Designing a small binder for RimM

How does a small protein grip a surface that is partly greasy and partly charged? The site on RimM, a 16S rRNA processing protein from Thermoanaerobacteraceae, mixes leucines and valines with arginines, lysine and glutamates, spread over helices and a stretch of strand. A binder has to cover the hydrocarbon without stranding the charges.

The target sequence is: MVRLVEKIVVTRPVVIKVKLTPRYREILLARLGHALELAERELKRVEAELGQLQGKSQAEALEHLRREKVAARDRLRQQYESVKNLPLGTELVQGRTESLVEVGVGDEASRLGPVEIVIEEGKIVAVREQGL

The 90-residue starting binder is: SDEEALDYTIEEVRAMSLLERERVASRAARALARTLKREEGRDYEVRISVDADGGPVDVLVMFRFPPVIDVEAETLREVAEKIVEKVAEL

Predicted complex (target, then binder):
């Protein structure tokens, strides 16, 4: 038995992007720089502990921790250099969410497609519906 | 449980060995990430750093390009509460 439904509410994807401006780049680099300093301090602490350690089993656990801290530091360095070298105007994906949309028979299929919201300097400067 | 890690005082954590401090901080960070998911609806990666030498607790909250938020608190639960409040302001 087919039930007739005039309209239903579904979700559609929303991608939030932030446009890279000189001010936003400065903010991002300051944040990444602070995070990198923290990662470097953490790595130094582990290296100092390894330098003083004599137990074999504790040394293996600390070496594993050292490798994790090195990887974390290296990821932040890569992010820092990436942001430093990105062209101004680059749209960085900040997040993804969903919005509600009401759809029914006869509506354009594009109502189910994603929406991009572009933010520049704290203001929404574009809302783009993706076509088919 | 990871939630139980939030009940440690900062002084207790500072007195731990480096390995145990890292384990407790990691458990607390996972609990905080779950709280942020519930409150803000996003998957944050959280790292908590407690320095044995004192000072504020550093919390890295990564959603894209992370802020580092420095917090003064007596327990890791209080750290988590303050982070949730600050993230809601962003």
């Amino acid at each position: 038995m087919v039930r007739l439904v005039e309209k239903i509410v579904v979700t559609r994807p929303v991608v939030i992007k932030v446009k890279l401006t000189p001010r936003y780049r400065e903010i991002l680099l300051a944040r990444l720089g602070h995070a990198l300093e923290l990662a470097e301090r953490e790595l130094k602490r582990v290296e100092a502990e390894l330098g003083q350690l004599q137990g074999k089993s504790q040394a293996e656990a600390l070496e594993h921790l050292r490798r994790e801290k090195v990887a974390a530091r290296d990821r932040l360095r890569q992010q820092y250099e990436s942001v430093k070298n990105l062209p101004l105007g680059t749209e960085l994906v900040q997040g993804r969410t969903e919005s509600l949309v009401e759809v029914g028979v006869g509506d354009e299929a594009s109502r189910l497609g994603p929406v991009e919201i572009v933010i520049e300097e704290g203001k929404i400067v574009a809302v783009r519906e993706q076509g088919l | 449980s990871d939630e139980e890690a939030l009940d440690y005082t900062i002084e207790e954590v500072r007195a731990m060995s480096l390995l145990e401090r890292e384990r407790v901080a990691s458990r607390a960070a996972r609990a905080l990430a779950r709280t942020l998911k519930r409150e803000e609806g996003r998957d944050y990666e959280v790292r908590i750093s407690v320095d044995a030498d004192g000072g504020p607790v550093d919390v890295l909250v990564m959603f894209r390009f992370p802020p580092v938020i420095d917090v003064e608190a007596e327990t890791l639960r209080e750290v988590a509460e303050k982070i949730v409040e600050k993230v809601a302001e962003l």

All structures and binding effects here are computed predictions, not experimental findings. Every mutation is in the binder, and each mutant is compared with the incumbent, the best design so far.

Do valine 50 to tyrosine and valine 68 to histidine favour predicted binding or disfavour it? Result: They disfavour it. Val50, in a loop, only grazes target Arg45, while Val68, on a strand, rests against target His34 and Ala35. The mutant has no reliable modelled placement, perhaps because a ring fits poorly where a compact valine sat.

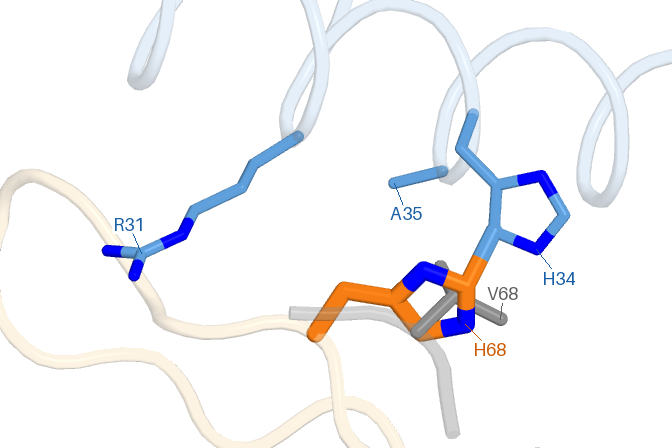
Valine 68 to histidine near target Arg31, His34 and Ala35, with the old side chain gray, the new one orange and target residues blue. The close-ups each come from a single predicted structure, whose polar contacts are dashed; some don't hold up in repeat predictions, and the text doesn't count them.

Are glutamate 22 to phenylalanine and phenylalanine 63 to isoleucine predicted to strengthen or weaken binding? Result: To weaken it greatly. Helical Glu22 lies against target Leu65 and forms a salt bridge with target Lys69, while loop residue Phe63 covers target Gln94 and Gly95. Losing either the charge or the flat ring could explain why no convincing complex emerges.

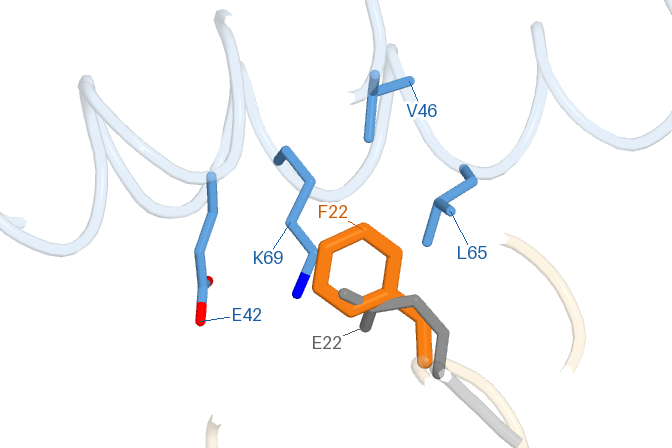
Glutamate 22 to phenylalanine, with target Glu42, Val46, Leu65 and Lys69.

Is arginine 47 to tyrosine with arginine 64 to histidine a predicted upgrade or downgrade? Result: Neither; a sideways move, and the incumbent stays. Strand position 47 trades a salt bridge with target Glu42 for a hydrogen bond to target Arg75. Loop position 64 loses its hydrogen bond to the backbone of target Val93, but its own backbone bonds to target Gln79. Both also shed nearby like charges, so gains and losses may cancel.

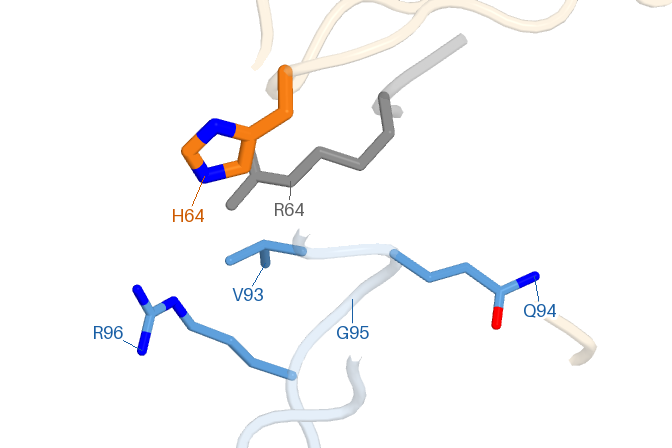
Arginine 64 to histidine, with target Val93, Gln94, Gly95 and Arg96.

With leucine 60 to isoleucine and aspartate 70 to leucine, is the binder expected to become less sticky? Result: Yes, less sticky. These strand residues only brush target Ala35 and His34, respectively, and the mutant cannot be placed with confidence. Such faint contacts do not explain the loss.

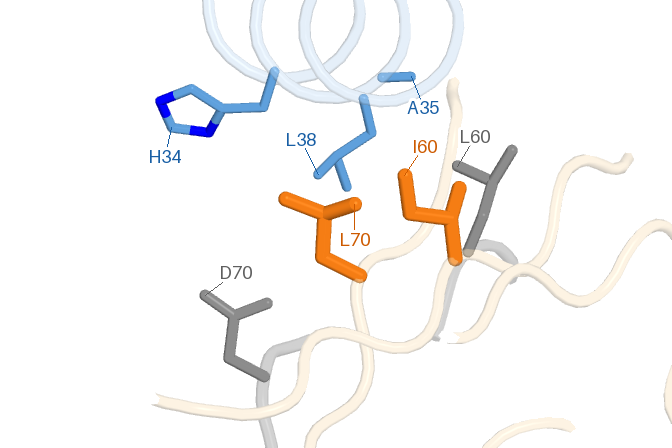
Leucine 60 to isoleucine and aspartate 70 to leucine, with target His34, Ala35 and Leu38.

Do glutamate 22 to asparagine and leucine 60 to isoleucine favour modelled binding or disfavour it? Result: They disfavour it. Neutral asparagine cannot keep the salt bridge to target Lys69, and the binding geometry becomes uncertain. Ile60 has now appeared in two weaker mutants, however, so it may share the blame.

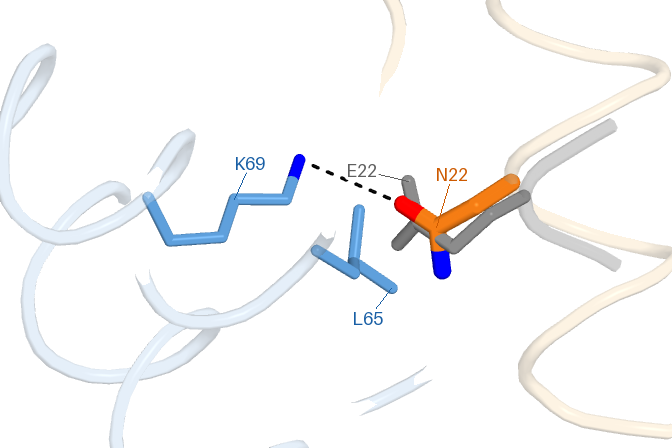
Glutamate 22 to asparagine, with target Leu65 and Lys69.

Are leucine 19 to phenylalanine and arginine 64 to tyrosine predicted to strengthen or weaken binding? Result: To weaken it. Helical Leu19 nestles against target Ala61 and Leu62, and Arg64 lies along target Val93 and Gln94. Either large ring might crowd its neighbours, though there is no dependable structure to check.

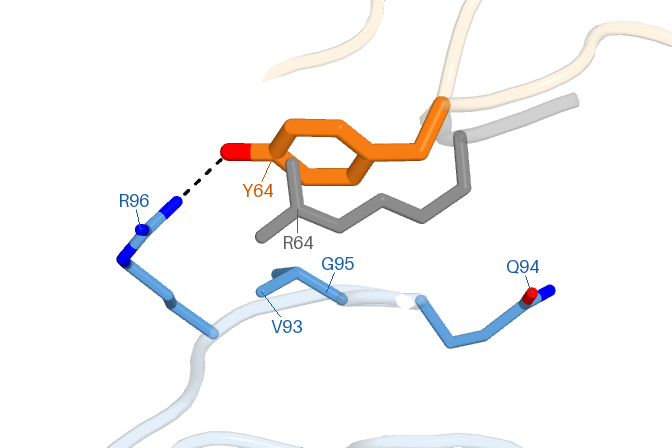
Arginine 64 to tyrosine, with target Val93, Gln94, Gly95 and Arg96.

Is aspartate 58 to glutamate with phenylalanine 63 to tyrosine a predicted upgrade or downgrade? Result: An upgrade, and this mutant becomes the incumbent. Strand residue Glu58 keeps the contact with target Leu38 and the salt bridge to target Arg41, and Tyr63 still covers target Gln94 and Gly95. A longer acid or an added hydroxyl may refine the fit, but the unchanged partners do not tell us which.

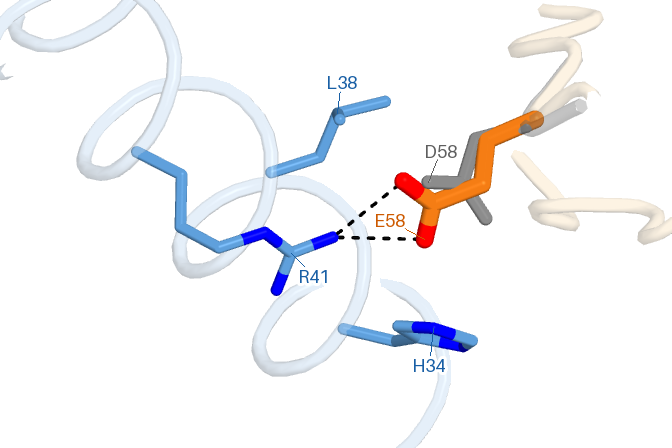
Aspartate 58 to glutamate, with target His34, Leu38 and Arg41.

With glutamate 22 to aspartate and isoleucine 83 to valine, should we expect a less sticky binder? Result: No, about equally sticky, so neither mutation is kept. The shorter Asp22 still reaches target Leu65 and Lys69 and no longer sits near target Glu42. Helical position 83 has no lasting contact with the target in either form.

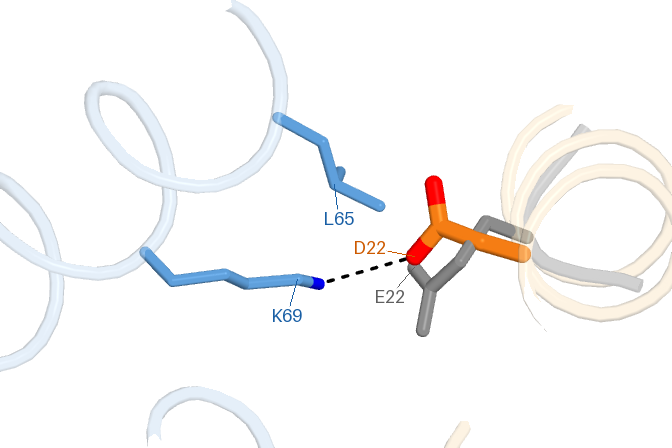
Glutamate 22 to aspartate, with target Leu65 and Lys69.

Do leucine 18 to asparagine and serine 49 to aspartate favour computed binding or disfavour it? Result: They strongly disfavour it. Helical Leu18 leans on target Val46 and Glu49, and strand residue Ser49 hydrogen-bonds to target Glu42 and Arg45. No credible arrangement is found for the mutant. Asparagine gives up greasy surface, and aspartate would put a negative charge beside target Glu42; either could be costly.

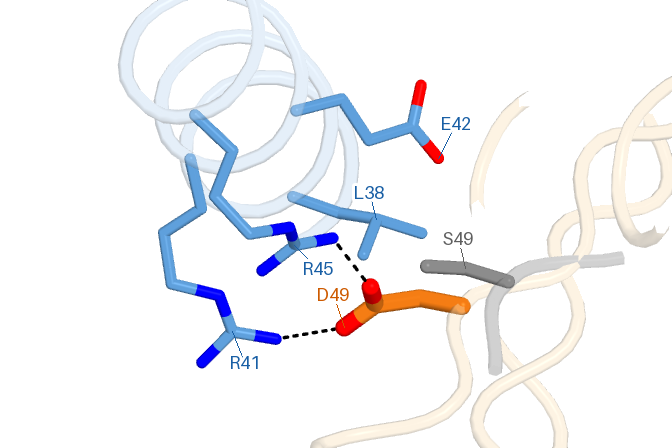
Serine 49 to aspartate, with target Leu38, Arg41, Glu42 and Arg45.

Are glutamate 45 to threonine and tyrosine 63 to isoleucine predicted to strengthen or weaken binding? Result: To weaken it greatly. Threonine cannot maintain the salt bridge from strand residue Glu45 to target Arg75, and isoleucine again replaces the ring over target Gln94 and Gly95. The modelled complex is unreliable, and the two effects cannot be separated.

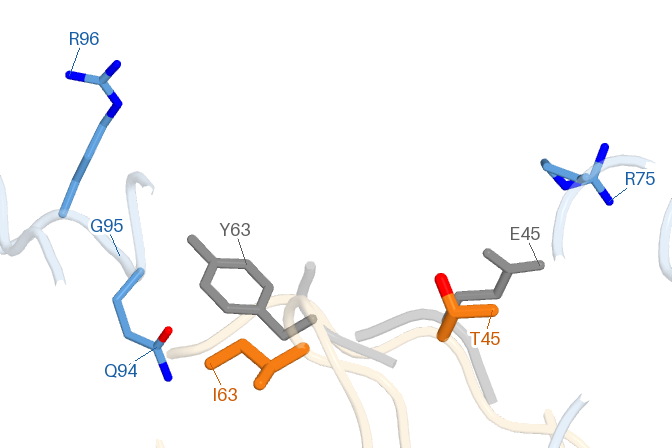
Tyrosine 63 to isoleucine and glutamate 45 to threonine, with target Arg75, Gln94, Gly95 and Arg96.

Is leucine 19 to lysine with proline 66 to lysine a predicted upgrade or downgrade? Result: A large downgrade. Leu19 meets target Gln58, Ala61 and Leu62, and loop residue Pro66 sits on target Leu32. The mutant finds no well-defined position, plausibly because charged amines are expensive to bury against leucines.

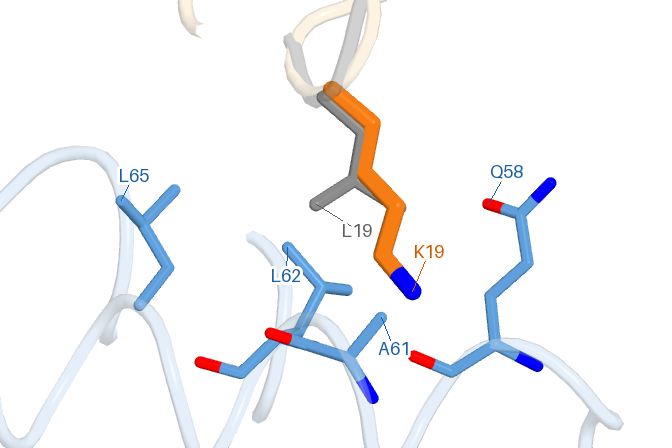
Leucine 19 to lysine, laid onto the earlier design's pose, with target Gln58, Ala61, Leu62 and Leu65.

With glutamate 22 to aspartate and proline 67 to isoleucine, is the binder expected to become less sticky? Result: No, much stickier, and this is the new incumbent. Asp22 holds target Leu65 and Lys69, with a like charge now at target Glu68 instead of Glu42. Ile67, like the proline, only skims target Arg31. Binder Pro66 gains target Leu76 and binder Val68 gains target Leu38, while binder Ser49 loses its bond to target Arg45. Since the earlier Asp22 mutant changed little, one inference is that isoleucine, which suits a strand better than proline, helps its neighbours settle.

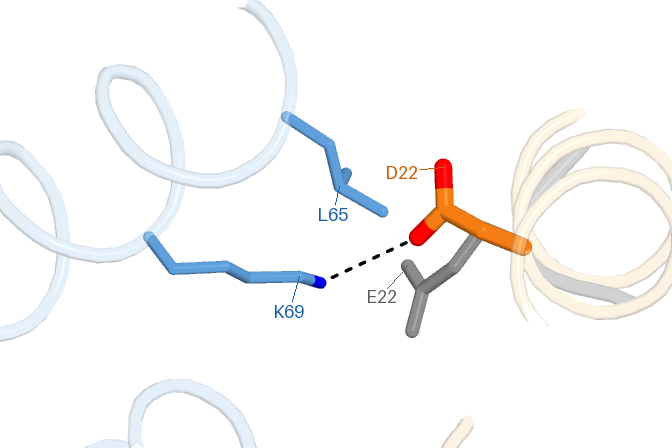
Glutamate 22 to aspartate, with target Leu65 and Lys69.

Do leucine 19 to isoleucine and arginine 64 to asparagine favour predicted binding or disfavour it? Result: Neither, it seems, and the incumbent stands. Ile19 keeps target Ala61 and Leu62 and adds Gln58. Asn64 escapes the like charge of target Arg96 and hydrogen-bonds to the backbone of target Val93 and Gln94. Binder Pro66 slips off target Leu76, which may offset those gains.

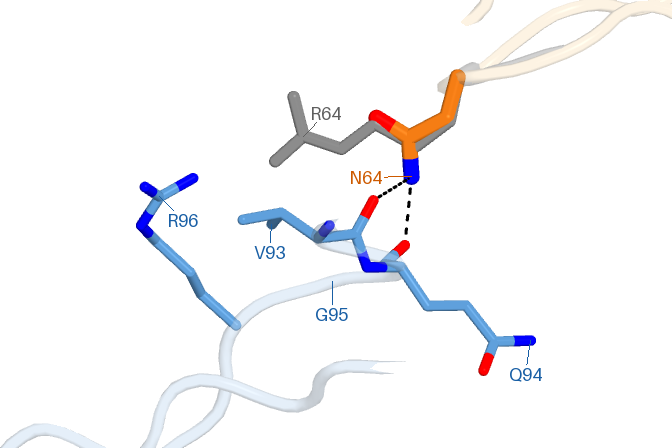
Arginine 64 to asparagine, with target Val93, Gln94, Gly95 and Arg96.

Are glutamate 45 to methionine and phenylalanine 65 to alanine predicted to strengthen or weaken binding? Result: To weaken it greatly. Met45 loses the bridge to target Arg75 and finds no stable partner. Loop residue Phe65 fits among target Leu28, Val83 and Leu92, whereas alanine scarcely reaches Leu28, presumably leaving a cavity. Backbone hydrogen bonds from binder positions 64 and 65 also disappear.

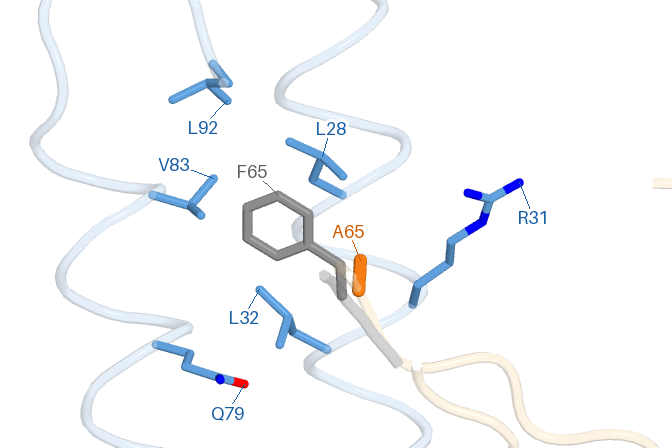
Phenylalanine 65 to alanine, with target Leu28, Arg31, Leu32, Gln79, Val83 and Leu92.

Is arginine 23 to serine with glutamate 58 to isoleucine a predicted upgrade or downgrade? Result: A downgrade. Helical position 23 loses only a glancing contact with target Ala61. Ile58 still lies on target Leu38 but cannot pair with target Arg41, which seems the likelier cost. Binder Asp51, Pro66 and Val68 also lose some packing.

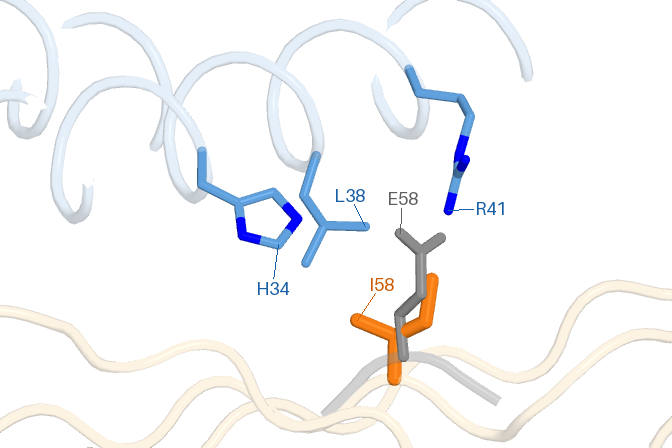
Glutamate 58 to isoleucine, with target His34, Leu38 and Arg41.

With leucine 60 to arginine and arginine 64 to tryptophan, should we expect a less sticky binder? Result: Yes, less sticky. Trp64 spreads over target Val93, Gln94 and Gly95, but binder Pro66 loses target Leu76. Arg60 still touches target Ala35 and brings a positive charge close to target Arg75, a repulsion that may outweigh the extra packing.

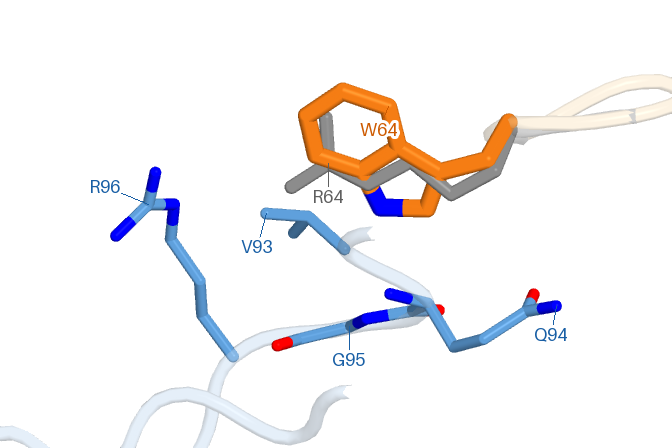
Arginine 64 to tryptophan, with target Val93, Gln94, Gly95 and Arg96.

Do aspartate 22 to isoleucine and isoleucine 67 to glutamine favour modelled binding or disfavour it? Result: They disfavour it. Ile22 keeps target Leu65 but gives up the salt bridge to target Lys69. Gln67 remains at the fringe of target Arg31, though it may shape the strand differently from isoleucine.

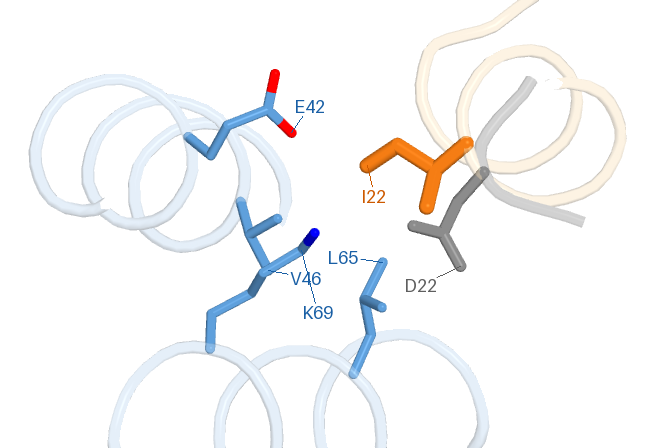
Aspartate 22 to isoleucine, with target Glu42, Val46, Leu65 and Lys69.

The best design, with a confident modelled interface and far better predicted binding than the start, carries Asp22, Glu58, Tyr63 and Ile67: SDEEALDYTIEEVRAMSLLERDRVASRAARALARTLKREEGRDYEVRISVDADGGPVEVLVMYRFPIVIDVEAETLREVAEKIVEKVAEL

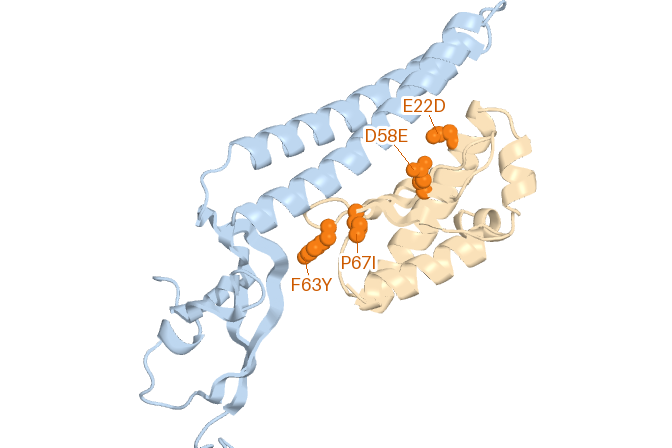
The final complex, with the target pale blue, the binder pale orange and side chains that differ from the start as orange spheres.

What does this target want? Because the mutations came in pairs, each preference is an inference. The predictions favour nonpolar binder side chains on the greasy patches: Leu18 on target Val46, leucine or isoleucine at 19 on target Ala61 and Leu62, Phe65 among target Leu28, Val83 and Leu92, and Pro66 and Val68 along the helix bearing target Leu32 and Ala35. They also favour an aromatic ring at 63, although it makes no clear contact in the final model, and isoleucine at 67.

Around this packing, they favour acids at binder positions 22, 45 and 58, facing target Lys69, Arg75 and Arg41, with a small neutral serine at 49 for target Glu42. Binder Asp51 also pairs with target Arg45, but is never varied. Position 64 tolerates arginine, histidine or asparagine. The things to avoid, on these predictions, are removing those acids, shrinking Phe65, putting polar groups on the leucine and valine patches, and bringing like charges near target Glu42 or Arg75 from binder positions 49 or 60.